Fitting an antibody to a DUF559 protein

How can an antibody grip a surface where acids, arginines and greasy side chains lie close together? That is the problem posed by this site on a DUF559 domain-containing protein from Nocardioides. All structures and binding outcomes here are computed predictions, and none has been measured.

The target sequence: MLTALVDDLENGTHSVLEHGYPDRVLRPHGLPEPTSQQVVVSESGRQYRDVAHADVDLHVELDGRLHDEAEARDDDADRDLDDLARGLVTPRLRYRQVFTTPCRTASRLAVLFRARGWTGTPHSCGRPGCEDWGSKS

The starting antibody variable domains: VH: EVQLVESGGGLVQPKGSLKLSCAASGFKFKYRGMNWVRQAPGKGLEWVARILTPAFGLVTYYADSVKDRFTISRDDSQSMLYLQMNNLKTEDTAMYYCVRDDFKYWGQGTSVTVSS VL: DIQMTQSPASLSASVGETVTITCRASGNIRERLAWFQQKQGKSPQLLVYNAFRLADGVPSRFSGSGSGTQYSLKINSLQPEDFGSYYCQHYYSDPLTFGGGTKLEIK

A model of the two together, with the target as the first chain:
């Protein structure tokens, strides 16, 4: 009954995520630009934006699904560093990770980029609450 | 082109030791974790061990079946992965594969036979 | 440790048929699941990761699905090159474990 309406809203969220990810998470924190982005449609009709950072062999999934199960609300972008080290993990970012908590998201991505050989230096974006991770371990 | 080439397999007696090597090329080895996976003749796949990168502390993990007998290690300056196998048992007889941490790249394997 | 129970152990099917292989995890693995194909005498090849993501170069007739403890690999419109062995693997926690495998044979 509401599936078509939910799909339309999720498509709109995917569109804003395309620009929001580089604009809110990457550039303000000195992180590298994506080398490509493309929409992936699964056999089940799920849509994701697959973002490639080819220089570090990393893909990031931008997911516009509006409602998640309660246990999934905290899951993909806030996963611990052990999951990032497994190689098969594809970070999944949603609206909250990109627009509500971009600084936390950037901090976690910076660890992963450097672990994959990125040689740049991330920095805080200057917003309140961002200062603490500019000095990275 | 990513390549993983295992070596060091062979015939060994029970309670013996053997060291396997894997030469990696075509990617930045020190930024990728690595695995050993084995397959006994006519049987399924069994994960054996993995090792993280220096950035993640070179932490190692083992299957229960090989814990305390096998040691995984790496030499990042030479892009080499190793598996030291001690106190070998007949059930360790298998093809041993060197595998990158994303499981996208597998070597062709090296055969280990543990037999009297 | 998380155990993977894969079924069926063997399966016969004809070219053009659709088949489904399943894996059940003994605990929630949060979609950290991969599927592999192994042709006789060859190294395994990654088909699917994160439960539903096709690896590069894998035909779209392969699809993965599932969540929690229940996962499936579906092969639509079987082709001659699809016969062989299939394995699931979780990578949610150590130790990593494979399912017991499914041998897919031509009928």

Numbering is sequential along each chain, not by an antibody scheme. Antibody residues are marked heavy or light, and unmarked residues belong to the target. The starting design is the first running best.

The first trial changes Y to H at heavy position 31, R to H at light position 30 and S to D at light position 93. The tyrosine rests on R116 and G117, the arginine sits near R79, and the serine grazes R86. Is this a gain or a loss for binding? A predicted gain, and the variant becomes the running best. Heavy H31 hydrogen-bonds to the R116 backbone, light H30 hydrogen-bonds to D76, and light D93 forms a salt bridge with R79. Trading repulsion for attraction near R79 probably helps, though no mutation is tested alone.

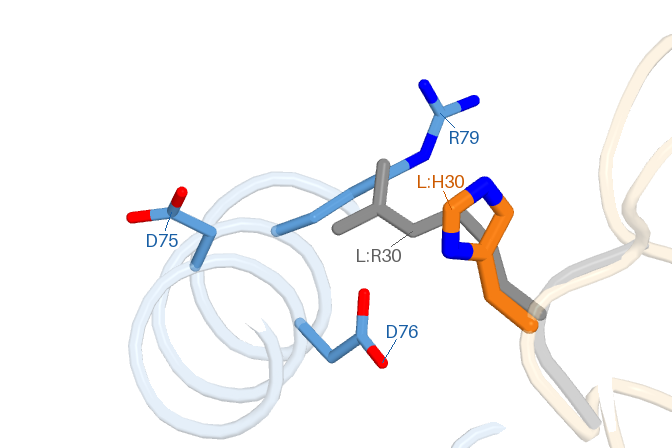
R to H at light position 30, with the old side chain gray, the new one orange and target D75, D76 and R79 blue. In every panel, a dashed line is a polar contact in that particular model; the text counts only contacts that most of the models share.

Next come R to H at heavy position 32, R to E at heavy position 50 and R to H at light position 53. Heavy R32 pairs with D57, heavy R50 lies near R86, and light R53 engages D50, E61 and H59. Would you agree that this variant binds better? Disagree; it is predicted to bind far worse. It has no reliable placement on the target, so the loss of salt bridges is only a plausible cause.

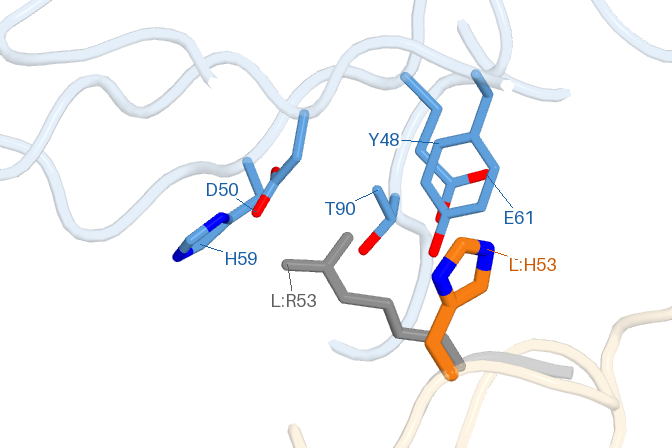
R to H at light position 53, overlaid on the earlier pose beside D50, H59 and E61.

This trial combines F to Y at heavy position 56, R to K at heavy position 100 and Y to L at light position 92. The phenylalanine covers A85, V111, L112 and A115, the arginine pairs with D57, and the tyrosine leans on R79 and hydrogen-bonds to it. Is the variant a stronger binder? No, it is predicted to bind about as well, and is not kept. Heavy Y56 covers the same patch, heavy K100 has no lasting contact, and light L92 keeps only the packing. New contacts from light R32 and light Y91 may offset the losses.

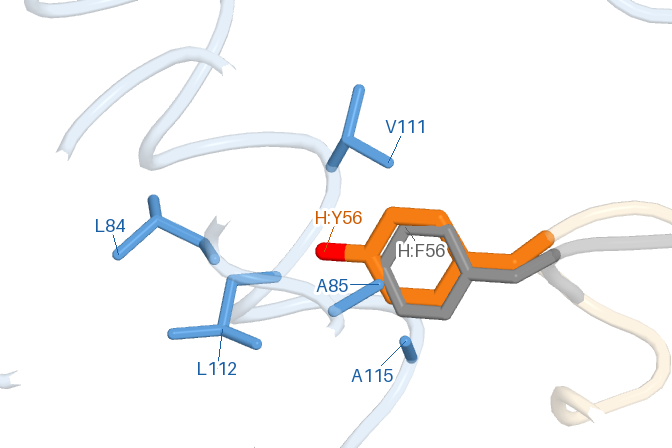
F to Y at heavy position 56, with A85, V111, L112 and A115.

Now Y to Q at light position 92 alone replaces that CDR-L3 ring lying against R79. Is binding better, or not? Better, by prediction, and the mutation is carried forward. Light Q92 hydrogen-bonds to R86 through its backbone, and light R32 gains a bond to the R79 backbone, although light D93 loses its salt bridge in this model. Removing the ring may let neighboring loops settle against this helix.

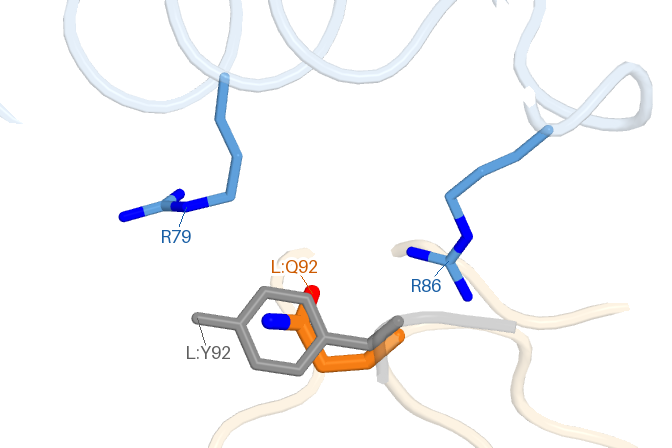
Y to Q at light position 92, with R79 and R86.

In CDR-L2, light F52 lies on the strand residues R46 and Y48. Would F to W at position 52 be a gain or a loss? Neither one in the prediction, so phenylalanine stays. Tryptophan holds those contacts and also reaches E61, which suggests that the smaller ring already supplies the useful packing.

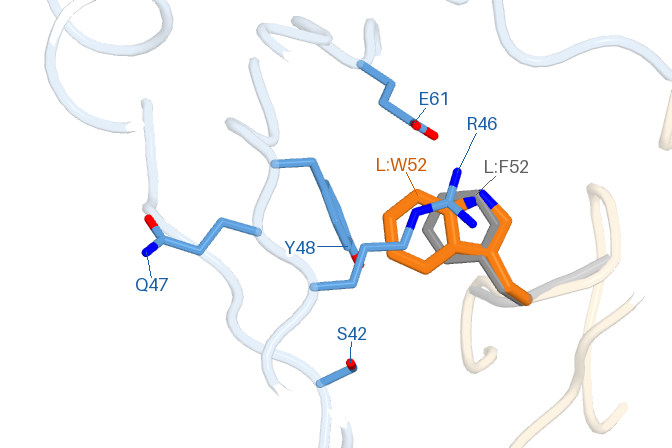
F to W at light position 52, with R46, Y48 and E61.

Consider R to F at heavy position 32, F to S at heavy position 56 and F to M at light position 52. The old residues meet D57, the nonpolar patch around L112, and R46 and Y48, respectively. Someone claims the variant beats the running best: agree or disagree? Disagree; its computed binding is far worse. No dependable pose emerges, and giving up a salt bridge along with aromatic packing may be too costly.

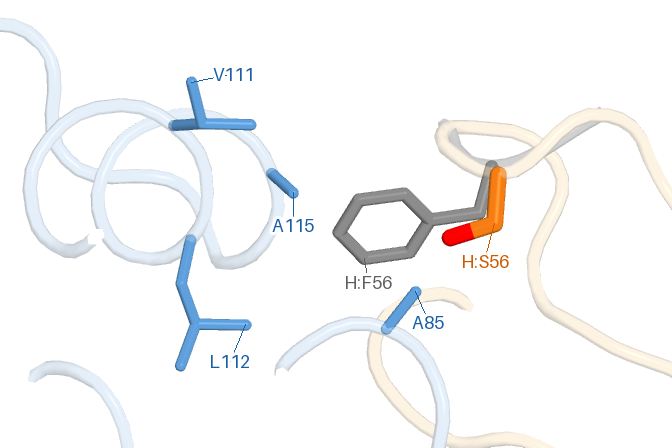
F to S at heavy position 56, overlaid on the earlier pose beside A85, V111, L112 and A115.

The next trial makes R to N at heavy position 100 and Y to I at light position 49. The CDR-H3 arginine pairs with D57, while the framework tyrosine only brushes T90. Is this a stronger binder? Yes, it is predicted to be stronger, and becomes the running best. Heavy N100 makes no lasting contact and light I49 still just brushes T90, so their own contacts do not explain the gain. The effect may be indirect, since heavy R32 now rests on R116 and light R53 hydrogen-bonds to H59.

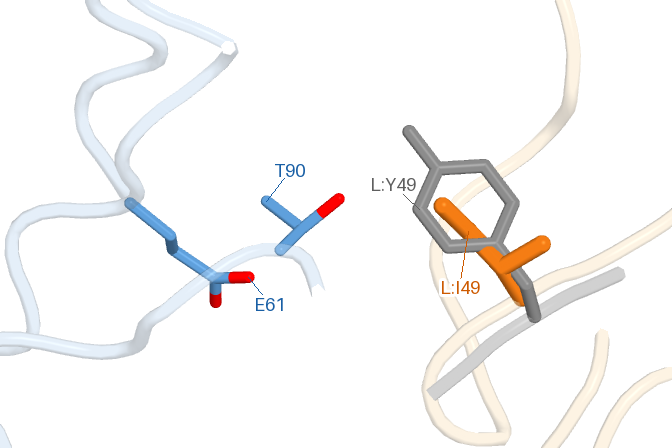
Y to I at light position 49, with E61 and T90.

Heavy R50, in CDR-H2, holds its positive charge near that of R86. Is binding better after R to L at position 50, or not? Not better; predicted binding is about unchanged, and arginine stays. Leucine nestles against R86, but light Y91 loses its backbone bond to that residue, perhaps cancelling the relief from repulsion.

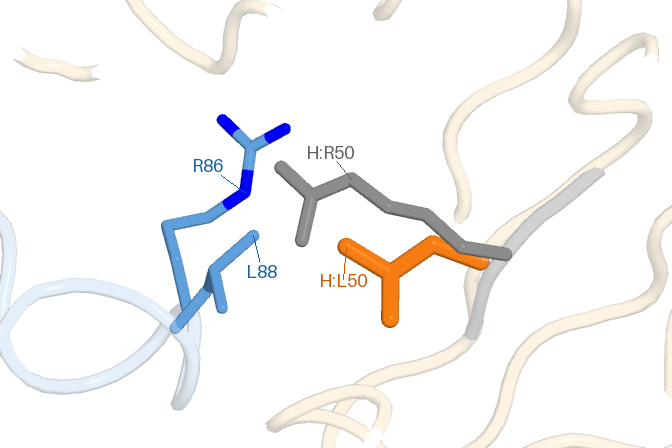
R to L at heavy position 50, with R86 and L88.

Aspartates now arrive together: H to D at heavy position 31, F to D at light position 52 and Q to D at light position 92. The histidine bonds to the R116 backbone, the phenylalanine now covers R46, Y48 and E61, and the glutamine's backbone bonds to R79 and R86. A gain or a loss? A large predicted loss, with no trustworthy pose. Each site has a target arginine nearby, but aspartate offers little packing surface and is costly to pull out of water, which may outweigh any attraction.

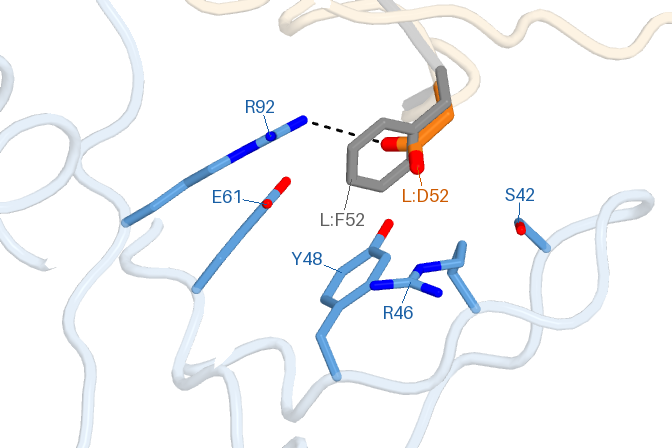
F to D at light position 52, with R46, Y48 and E61.

Take A to M at heavy position 55 with R to L at light position 53. The alanine touches A115, and the arginine bonds to D50 and H59. Would you agree that this improves on the running best? Disagree; it is expected to bind worse. Heavy M55 still touches A115, while light L53 lies against Y48, E61 and T90. That packing probably fails to repay the lost polar bonds, though methionine may share the blame.

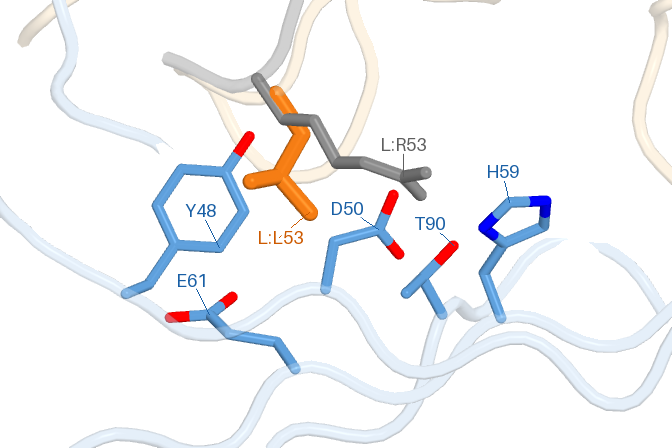
R to L at light position 53, with Y48, D50, H59, E61 and T90.

On its own, R to W at light position 53 replaces the same partner of D50 and H59. Is this variant a stronger binder? No, it is predicted to be far weaker, and cannot be placed with confidence. A bulky neutral ring seems a poor substitute for a flexible cation beside these acidic strands.

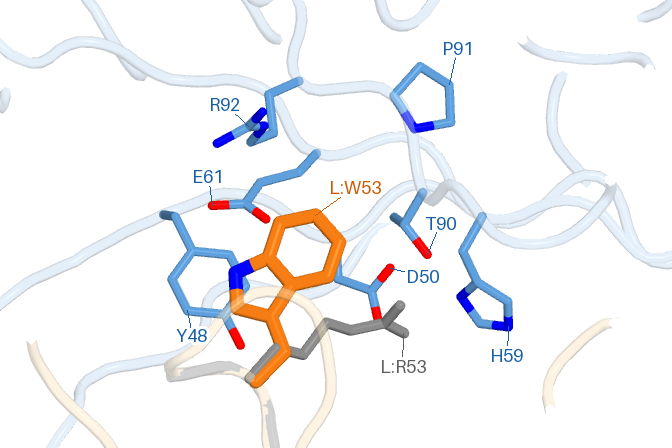
R to W at light position 53, overlaid on the earlier pose beside D50, H59 and E61.

Light D94, in CDR-L3, forms a salt bridge with R86. Is binding better after D to W at position 94, or not? It is not; modelled binding is worse. Tryptophan lies against R86, but the salt bridge goes, as does the backbone bond from light Y91. At this position, charge pairing appears to be worth more than bulk.

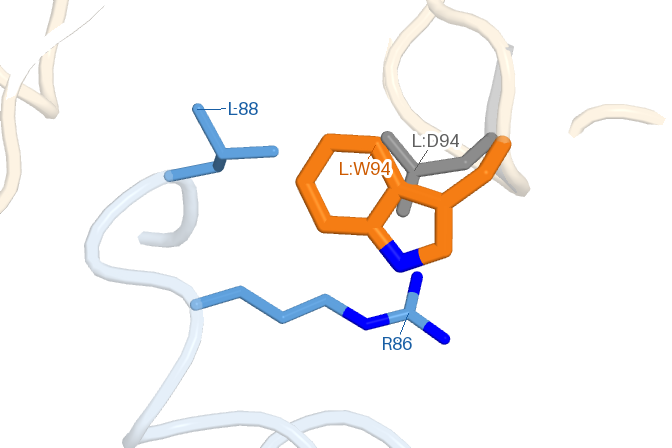
D to W at light position 94, with R86 and L88.

Another trial pairs D to Y at heavy position 101 with R to Y at light position 32. The aspartate touches G87. The arginine bridges to D80 and D83 and bonds to the R79 backbone, while sitting near the positive charges of R79, R86 and R92. Would this be a gain or a loss? A large computed loss, leaving the pose uncertain. The salt bridges of light R32 may outweigh its repulsions, or heavy Y101 may crowd the target's loop.

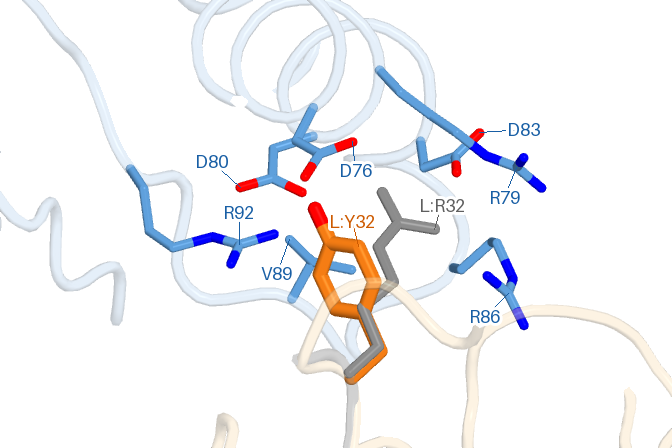
R to Y at light position 32, overlaid on the earlier pose beside R79, D80, D83 and R86.

Next are F to I at heavy position 56, Y to Q at light position 91 and L to D at light position 96. The phenylalanine covers the patch around L112, and both light residues press on L88. Agree or disagree that the variant binds better? Disagree; the prediction is far worse. Heavy I56 shifts to L84 and L88, light Q91 keeps its backbone bond to R86, and light D96 gains a salt bridge there. Both light positions and heavy F103 let go of L88, so lost nonpolar packing is the likely cost.

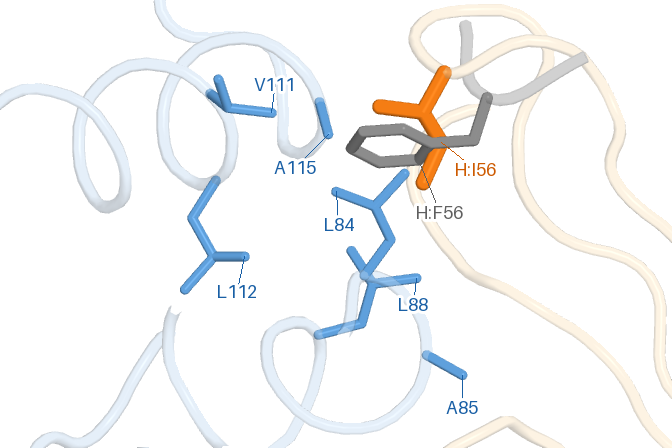
F to I at heavy position 56, with L84, A85, L88, V111, L112 and A115.

The light chain now takes H to N at position 30, Q to D at position 92 and D to W at position 93. The histidine hydrogen-bonds to D76, the glutamine's backbone bonds to R79 and R86, and the aspartate again pairs with R79. Is this a stronger binder? No, it is predicted to be weaker. Light D92 takes over the R79 salt bridge, light W93 only skims R86, and light N30 touches D76 without a hydrogen bond. That missing bond may matter, as may light L96 leaving L88.

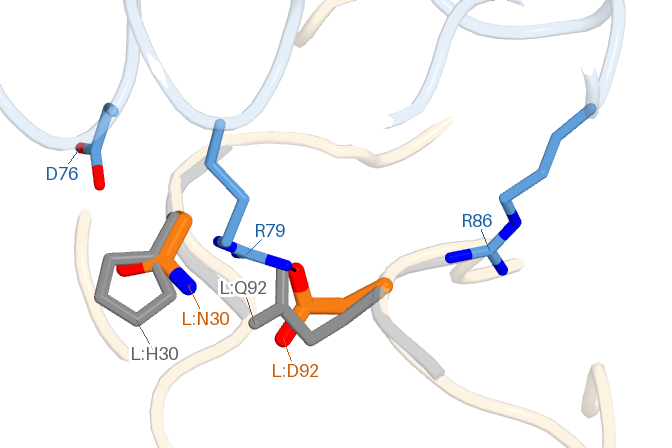
H to N at light position 30 and Q to D at light position 92, with D76, R79 and R86.

Also in the light chain come H to L at position 30, F to W at position 52 and R to L at position 53. The histidine bonds to D76, the phenylalanine covers R46, Y48 and E61, and the arginine holds D50 and H59. Is binding better, or not? Not better; it is computed to be far worse. Light L30 rests on D76 and R79, light W52 on S42, R46 and Y48, and light L53 on Y48. Since the tryptophan alone makes little difference in an earlier trial, suspicion falls on the leucines and the polar bonds they remove.

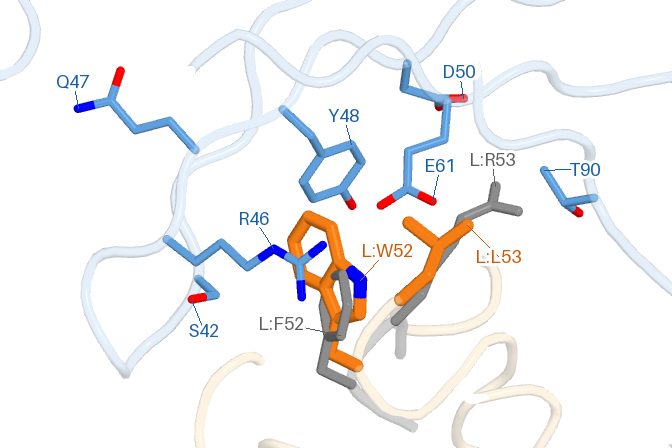
F to W at light position 52 and R to L at light position 53, with R46, Y48, D50 and E61.

With R to V at heavy position 50, a short branched residue replaces the arginine near R86. Is that a gain or a loss? A predicted loss. Valine scarcely reaches R86, and heavy R32 and light F52 lose their packing on R116 and Y48, respectively. Since leucine roughly matches arginine here, length may count for more than removing the charge.

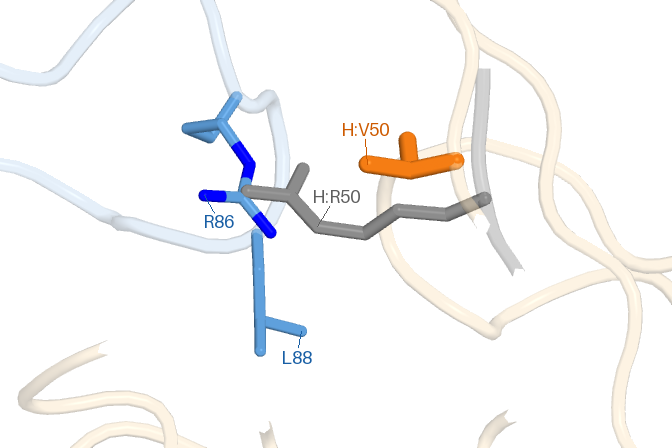
R to V at heavy position 50, with R86 and L88.

The overall best is the design from the seventh trial, predicted to bind far better than the start. It carries heavy H31 and N100, together with light H30, I49, Q92 and D93.

Its sequence: VH: EVQLVESGGGLVQPKGSLKLSCAASGFKFKHRGMNWVRQAPGKGLEWVARILTPAFGLVTYYADSVKDRFTISRDDSQSMLYLQMNNLKTEDTAMYYCVNDDFKYWGQGTSVTVSS VL: DIQMTQSPASLSASVGETVTITCRASGNIHERLAWFQQKQGKSPQLLVINAFRLADGVPSRFSGSGSGTQYSLKINSLQPEDFGSYYCQHYQDDPLTFGGGTKLEIK

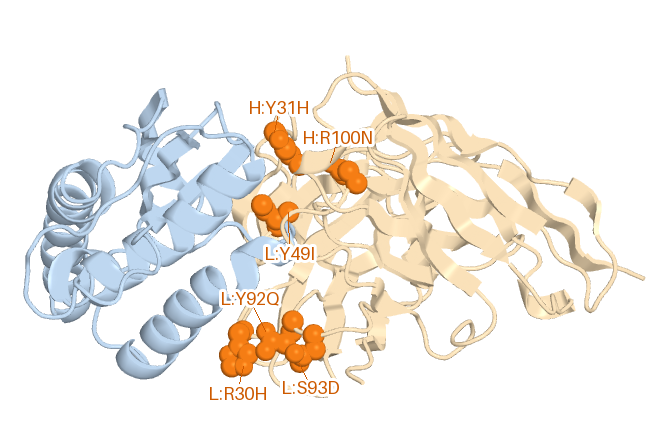
The whole final complex, with the target pale blue, the antibody pale orange and side chains that differ from the start as orange spheres.

The predictions favor charges matched to their local partners: arginine at light 53 for D50 and H59, and aspartate at light 94 for R86. Combined mutations also suggest keeping arginines at heavy 32 for D57 and at light 32 for D80 and D83, aspartate at light 93 for R79, and hydrogen-bonding histidines at heavy 31 and light 30. Glutamine is preferred to tyrosine at light 92, and heavy N100 and light I49 are favored as a pair.

For packing, the predictions favor aromatic rings at heavy 56, on the nonpolar helical patch, and at light 52, over R46 and Y48, with heavy F103, light Y91 and light L96 around L88. They argue against trading salt bridges for greasy bulk, putting acids in place of packing residues merely because an arginine is near, and shortening heavy 50 to valine.